The target is glycine cleavage system H protein from unclassified Bdellovibrionales.

Target sequence: MAHEIKPNLKYTDDHEWALLEGDVLTFGITDFAQSSLGDIVFVEFPEIGSMLEKGNPCGVIESIKSVNDLFSPASGEVLEVNENVSDSPENINHNAFGSWLVKVKITNKSEFDQLMSANEYKIHCEKIS

Starting minibinder sequence: DRLLREFLRVARKAGGYPKLAREAQRVARFHEAYRASGLDNPQVERRLEELMRRVIAKYRAAQ

The predicted pose of the binder on its target:
């Protein structure tokens, strides 16, 4: 079963999607990731105003079966977290790409440029299937 | 046990602190979902305990 991949996004090898608009990066987890996790029951976000580093854990996505880190796609300051997802984490299972998690004011645009394209992420997912 | 009882007491009293009350509700729902699953998963249990302690600590700090 193929998982949806949006062509206008960038991706990490840890199954996060990212969208850059100006210097604000929005990210969440992919359809592949939510399917692998099963029923999501809790999310933990970073604190607004804290500084993230690309590739470091910045939050937690929890199902009843496992505790899984959320990794930041880029370095920067946390501007916003999606409280609606905190209140209804199952929304991630229903629409992963519509359920953004964190908005970051990035400090290094090259980190975004280095992320996987949709084609590269598709190939990545095919290798692990 | 003692941690769960204290967490529930704090959750009932948190109504004067809207952000904390929302956090407490999210943790309570996680706990309810985990209990309903019937699973025995020490990693998830340790995480629930950590979250309960954070809510209690935030409440005490807000007093």
């Amino acid at each position: 079963m193929a998982h949806e991949i949006k062509p206008n996004l960038k991706y990490t090898d840890d199954h996060e999607w990212a969208l850059l608009e100006g210097d604000v990066l929005t990210f969440g987890i992919t359809d592949f990731a939510q399917s692998s996790l099963g029923d999501i029951v809790f999310v933990e976000f970073p604190e607004i105003g804290s500084m993230l580093e690309k590739g470091n854990p910045c939050g937690v996505i929890e199902s009843i079966k496992s505790v899984n880190d959320l990794f930041s796609p880029a370095s920067g300051e946390v501007l916003e977290v999606n409280e609606n997802v905190s209140d209804s984490p199952e929304n991630i299972n229903h629409n992963a790409f519509g359920s953004w998690l964190v908005k970051v004011k990035i400090t290094n645009k090259s980190e975004f440029d280095q992320l996987m394209s949709a084609n590269e992420y598709k190939i990545h997912c095919e290798k692990i299937s | 046990d003692r941690l769960l009882r204290e967490f529930l007491r704090v959750a009932r009293k948190a109504g004067g602190y809207p952000k904390l009350a929302r956090e407490a509700q999210r943790v309570a729902r996680f706990h309810e979902a985990y209990r309903a699953s019937g699973l025995d998963n020490p990693q998830v249990e340790r995480r629930l305990e950590e979250l309960m302690r954070r809510v209690i600590a935030k409440y005490r700090a807000a007093q």

All structures and binding effects described here are computed predictions, not measurements.

Is the binder mutant Y34N with R47S neutral as far as predicted binding goes? No, it is predicted to be detrimental, so the starting design remains the reference, the best design so far. R47, on the binder's helix 3, forms salt bridges with target E44 and E62 and lies against V60, E62 and V67, while binder Y34 only grazes target I64. The mutant cannot be placed reliably on the target. Losing arginine's charge and reach is a plausible cause, but Y34N may contribute.

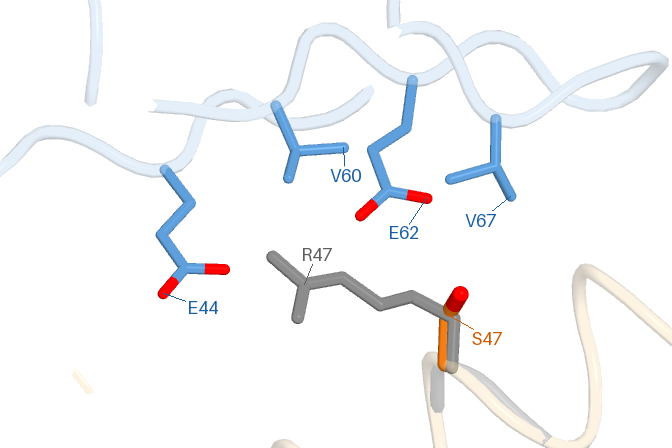
R47S, with the mutant laid onto the earlier pose, shows the old side chain in gray, the new one in orange, and target E44, V60, E62 and V67 in blue. Each close-up shows one of several predicted models, with close polar atoms joined by dashes; the discussion ignores those that don't recur across predictions.

What impact does R29K have on modelled binding strength? It increases in the model. On the binder's helix 2, R29 hardly reaches target D87, whereas lysine hydrogen-bonds to the D87 backbone and forms a salt bridge with target E90. Both side chains are positive, so the gain probably reflects how lysine's compact tip fits here. R29K is carried into the new reference.

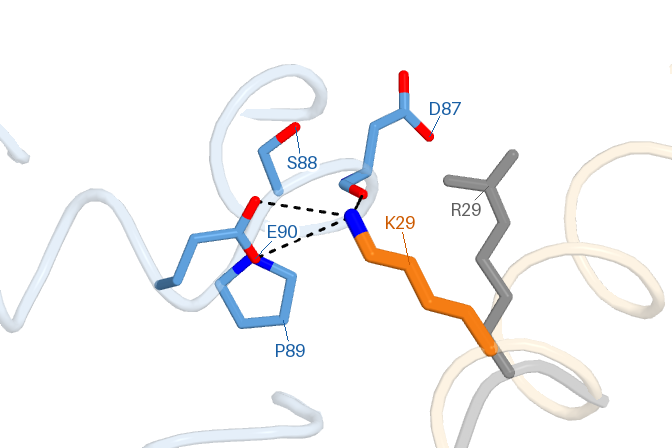
R29K is shown beside target D87, S88, P89 and E90.

Before K29R with M52F goes on the order sheet, is it expected to hurt binding? Yes, predicted binding suffers, and neither replacement is kept. The restored arginine holds the hydrogen bond to the target's D87 backbone but loses the salt bridge with E90. Binder position 52, on helix 3, makes no lasting target contact as either residue. Given the previous result, the reversal at position 29 is the likelier cause.

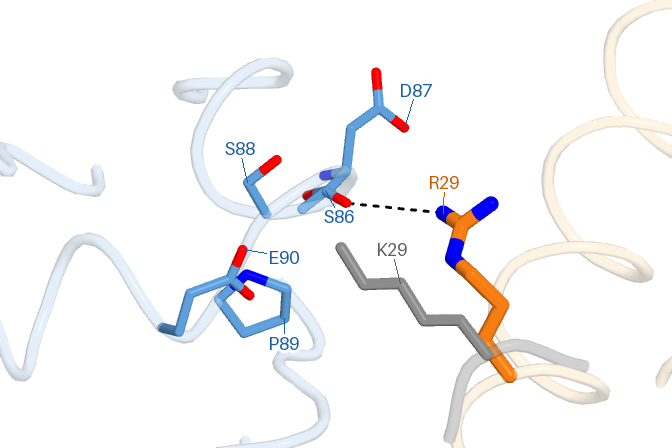
K29R appears with target S86, D87, S88, P89 and E90.

Could R47Q weaken the predicted interaction? Yes, the model has it weakening, so R47 stays. Glutamine still rests against target E62 and V67, but it offers hydrogen bonds to E44 and E62 where arginine makes salt bridges. This suggests that the target's acidic strands favor a full positive charge over a neutral polar group.

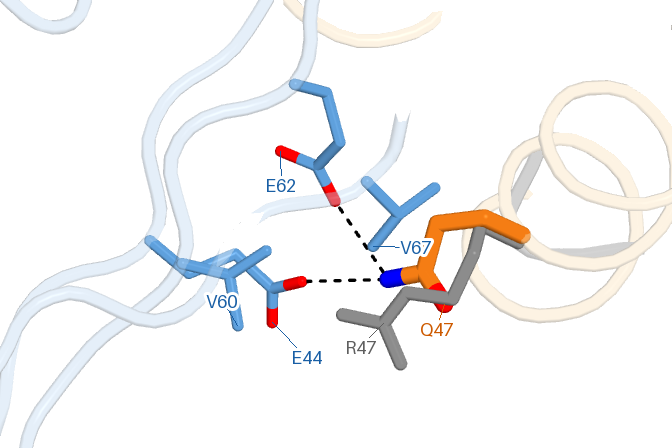
R47Q is drawn among target E44, V60, E62 and V67.

Compared with the reference, does the L39W mutant have improved predicted binding? No, it is computed to be on a par, and the replacement is not adopted. Position 39 lies in the binder loop between helices 2 and 3, where leucine and tryptophan alike lean on target I64. The large ring finds no new partner, which may be why its extra surface brings no benefit.

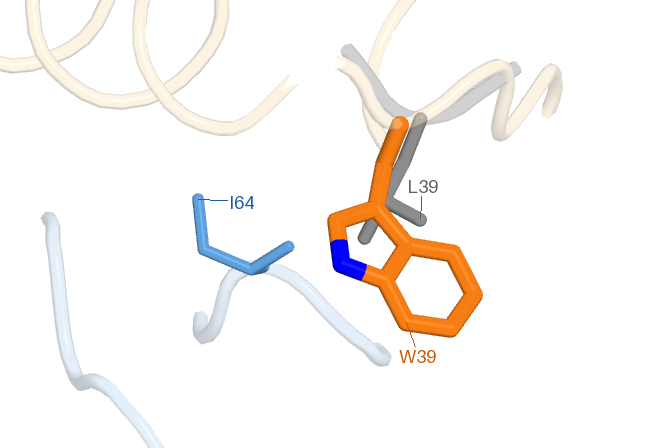
L39W is shown next to target I64.

Is K29H with F30L a neutral change for modelled binding? No, it is predicted to be severely detrimental, and the reference stands. There, binder K29 engages target D87 and E90, while its helix 2 neighbor F30 covers target V41, F42 and E62. The mutant has no dependable bound arrangement. Histidine is shorter than lysine and mostly uncharged, and leucine lacks phenylalanine's broad ring, so either replacement or both could be responsible.

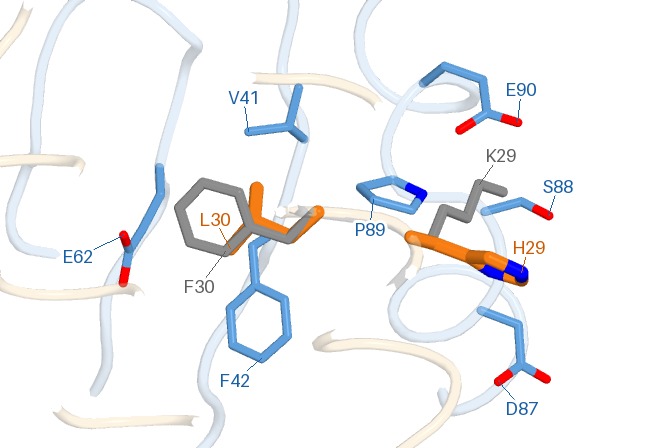
F30L and K29H are laid onto the earlier pose, with target V41, F42, E62, D87, S88, P89 and E90.

How does L51K affect computed binding strength? Predicted strength increases. Leucine at this helix 3 position touches target F42. Lysine preserves that contact and adds salt bridges with target E44 and E62, probably because its hydrocarbon stem can lie along a ring while its charged end reaches the acids. The gain apparently outweighs the loss of packing between binder R26 and target F42, and between binder A33 and target V41. L51K joins R29K in the reference.

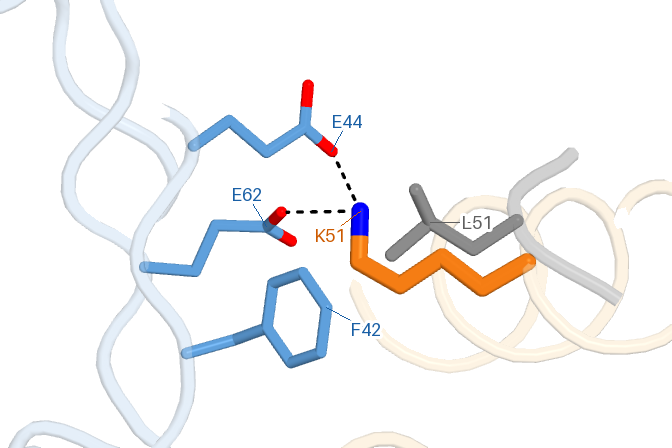
L51K is pictured with target F42, E44 and E62.

If we order K29R on its own, should we expect it to hurt binding? Yes, predicted binding suffers greatly, so lysine stays. Arginine again keeps the hydrogen bond to the target's D87 backbone and gives up the salt bridge with E90. With no accompanying replacement, this supports the inference that reaching E90 matters, although the contacts do not explain why the penalty is larger this time.

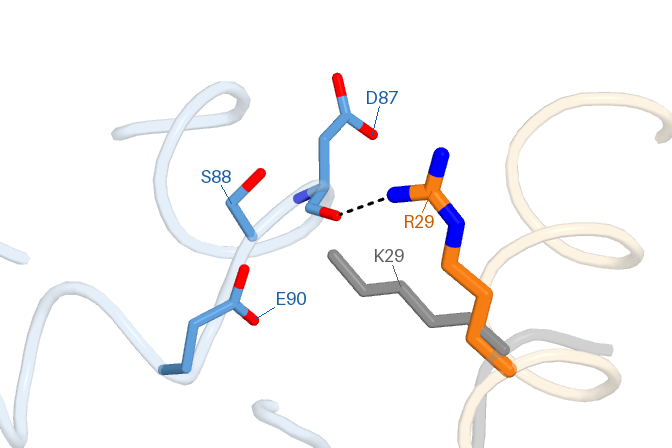
K29R is seen alongside target D87, S88 and E90.

Could R26L with L39A weaken the modelled interaction? Yes, it is predicted to weaken it sharply, and both are set aside. In the reference, R26 on helix 2 forms salt bridges with target E83 and D87 and sits against S86 and D87, while binder L39 meets target I64. The mutant's position on the target is uncertain. Removing a positive charge beside an acidic patch looks costly, but its effect cannot be separated from that of shortening the loop side chain.

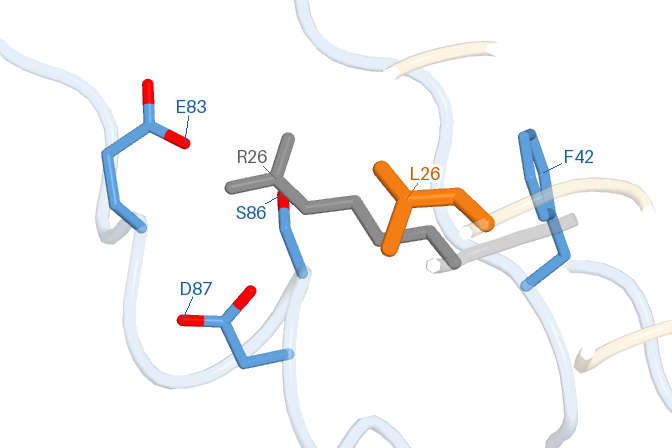
R26L is displayed with target F42, E83, S86 and D87.

Against the reference, does K29R with L39A improve computed binding? No, predicted binding declines, and the reference is unchanged. Arginine retains the bond to the target's D87 backbone without the E90 salt bridge, and alanine only brushes target I64, where leucine fits snugly. Yet the decline is milder than with K29R alone. The contacts do not account for that, so we cannot conclude that L39A is harmful in itself.

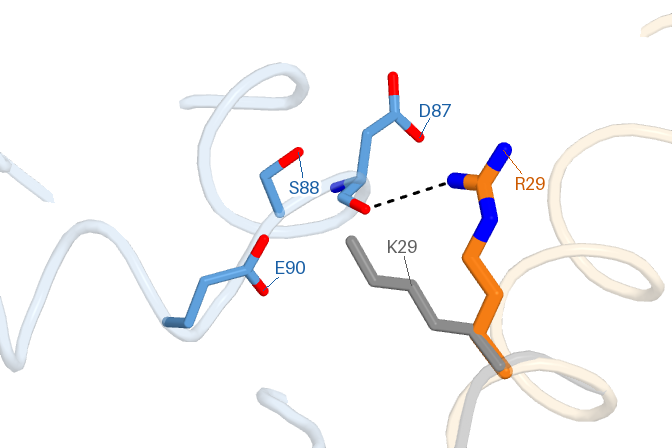
K29R is shown with target D87, S88 and E90.

As far as predicted binding goes, is R22Y neutral? No, it is computed to be highly detrimental, and R22 is retained. This helix 2 arginine forms a salt bridge with target D87, and with tyrosine in its place the model yields no trustworthy complex. Tyrosine can donate a hydrogen bond but has no positive charge, so charge pairing is probably what this position supplies.

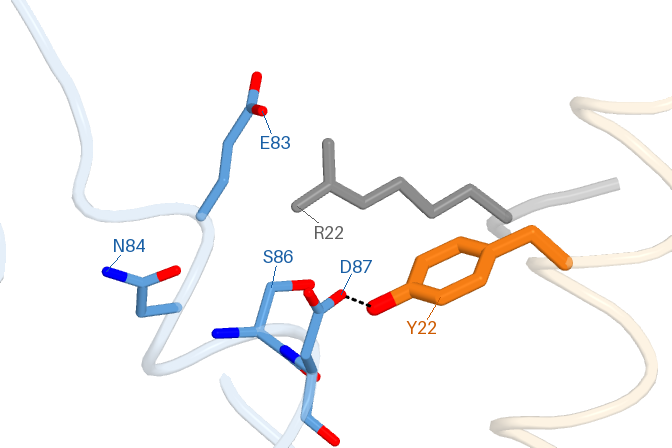
R22Y is drawn near target E83, N84, S86 and D87.

What does F30S do to the binder's predicted binding strength? It decreases steeply in the model, so F30 stays. Phenylalanine spans target V41 and F42. Serine still touches V41 and even hydrogen-bonds to its backbone, but F42 loses contact with both this position and binder V27. Binder L39 also picks up a contact with target K65. The new interactions seem a poor exchange for covering the target's hydrophobic strand.

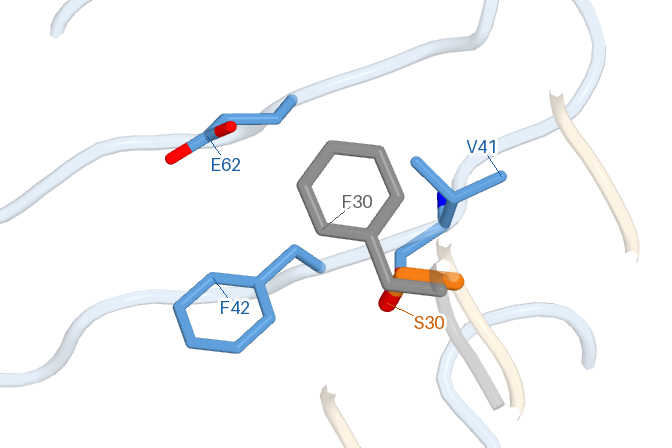
F30S appears beside target V41, F42 and E62.

Before ordering R26F with F30L, should we expect any harm to binding? Yes, modelled binding suffers badly, and neither replacement is carried forward. No reliable bound structure emerges. The pair removes the charge that binder R26 presents to target E83 and D87, along with the ring that binder F30 lays over target V41 and F42. Both losses could matter, and this mutant cannot apportion them.

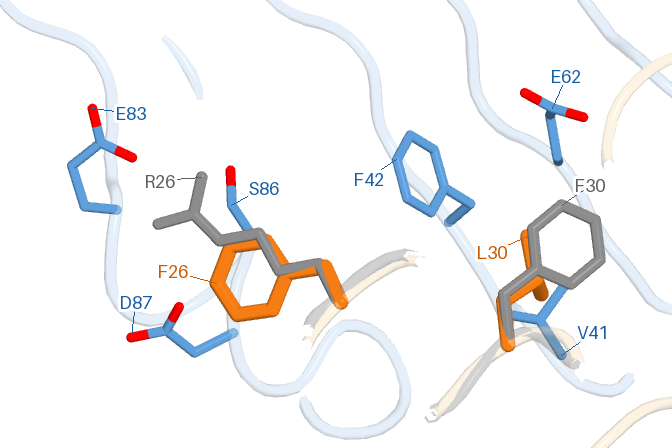
R26F and F30L are overlaid on the earlier pose, with target V41, F42, E62, E83, S86 and D87.

Could L39I with V44L weaken the computed interaction? Unlikely; it is predicted to strengthen it. In the binder's loop, isoleucine meets target I64 as leucine does. On helix 3, binder V44 only skims target S63 and I64, whereas the longer leucine settles against E62 and I64. Binder A33 also regains target V41, and binder N41 hydrogen-bonds to the target's I64 backbone, though binder R54 loses its salt bridge with target E44. Closer packing around I64 may explain the gain, but neither replacement is tested alone. Both enter the reference.

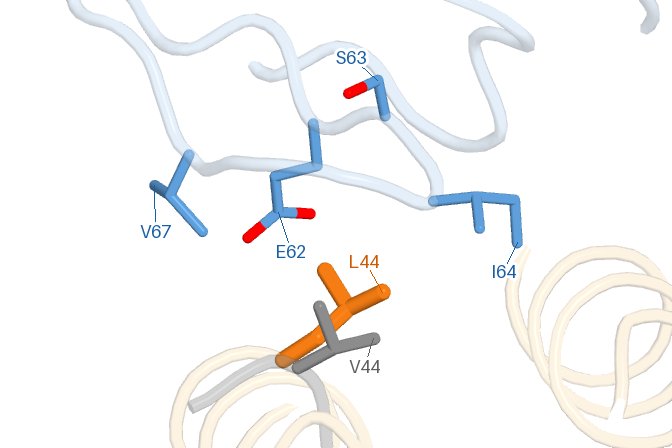
V44L is shown among target E62, S63, I64 and V67.

Does F30E improve on the reference's predicted binding? No, computed binding declines, and phenylalanine is kept. Glutamate still contacts target V41 and F42, but it brings a negative charge close to target E62. Elsewhere, binder R26 loses a hydrogen bond to the target's E83 backbone, and binder V27 and L44 part from target F42 and I64, respectively. Charge repulsion may be unsettling the wider interface.

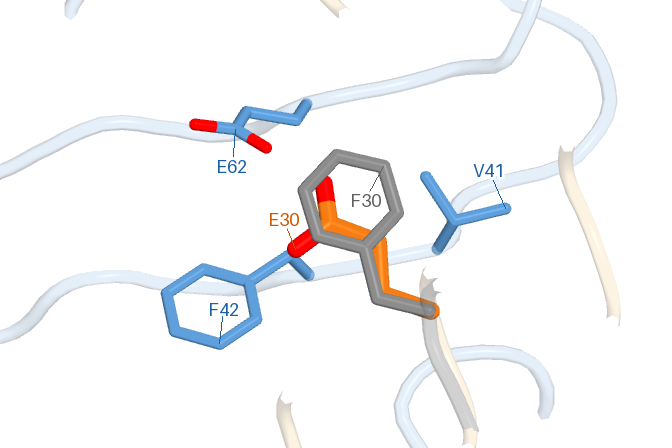
F30E is pictured next to target V41, F42 and E62.

Is Q43I neutral where modelled binding is concerned? Yes, it is predicted to be about neutral, and the reference keeps Q43. This helix 3 glutamine rests on target V67, while the branched isoleucine scarcely reaches it. A more hydrophobic side chain need not pack better, and the loosened contact appears to matter little.

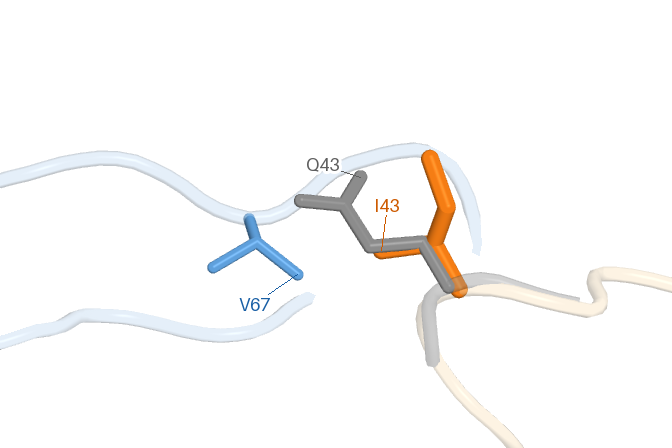
Q43I is seen with target V67.

What is the impact of A33S on predicted binding strength? It is essentially unaffected in the model, so alanine remains. Either small side chain at this helix 2 position nestles against target V41. Serine's hydroxyl gains no hydrogen bond to the target, which fits a replacement that is tolerated without adding anything.

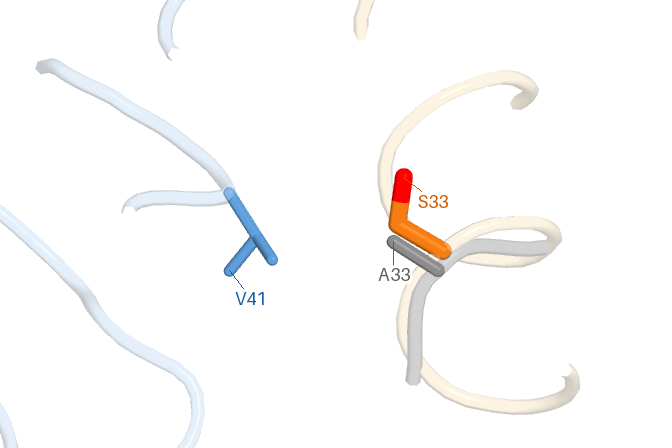
A33S is drawn beside target V41.

The best design overall carries R29K, L39I, V44L and L51K. It is predicted to bind far better than the starting design, and its interface is modelled with confidence.

Final sequence: DRLLREFLRVARKAGGYPKLAREAQRVAKFHEAYRASGIDNPQLERRLEEKMRRVIAKYRAAQ

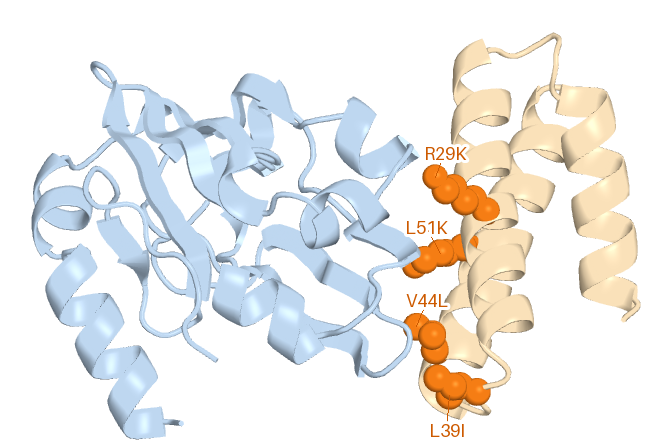
The whole final complex shows the target in pale blue and the binder in pale orange, with the side chains changed by R29K, L39I, V44L and L51K as orange spheres.

For this target, the predictions favor a hydrophobic center flanked by positive charges. On one flank, binder R22, R26 and K29 meet the target's acidic E83, D87 and E90. Arginine is favored at 22 and appears suitable at 26, although that position is only changed alongside others. At 29 the preference is for lysine, which reaches target E90 where arginine does not. On the other flank, the long, positive side chains of binder R47 and K51 pair with target E44 and E62 while lying against V67 and F42, respectively.

In the center, the models favor the aromatic ring of binder F30 over target V41 and F42, supported by binder V27 and a small residue at 33. Around target I64 they favor binder I39 and L44 as a pair. Tryptophan at binder position 39 and isoleucine at 43 offer no predicted advantage. The changes to avoid, according to these predictions, are removing the positive charges that face the target's acids, treating lysine and arginine as interchangeable at 29, and replacing F30 with a small polar or acidic side chain.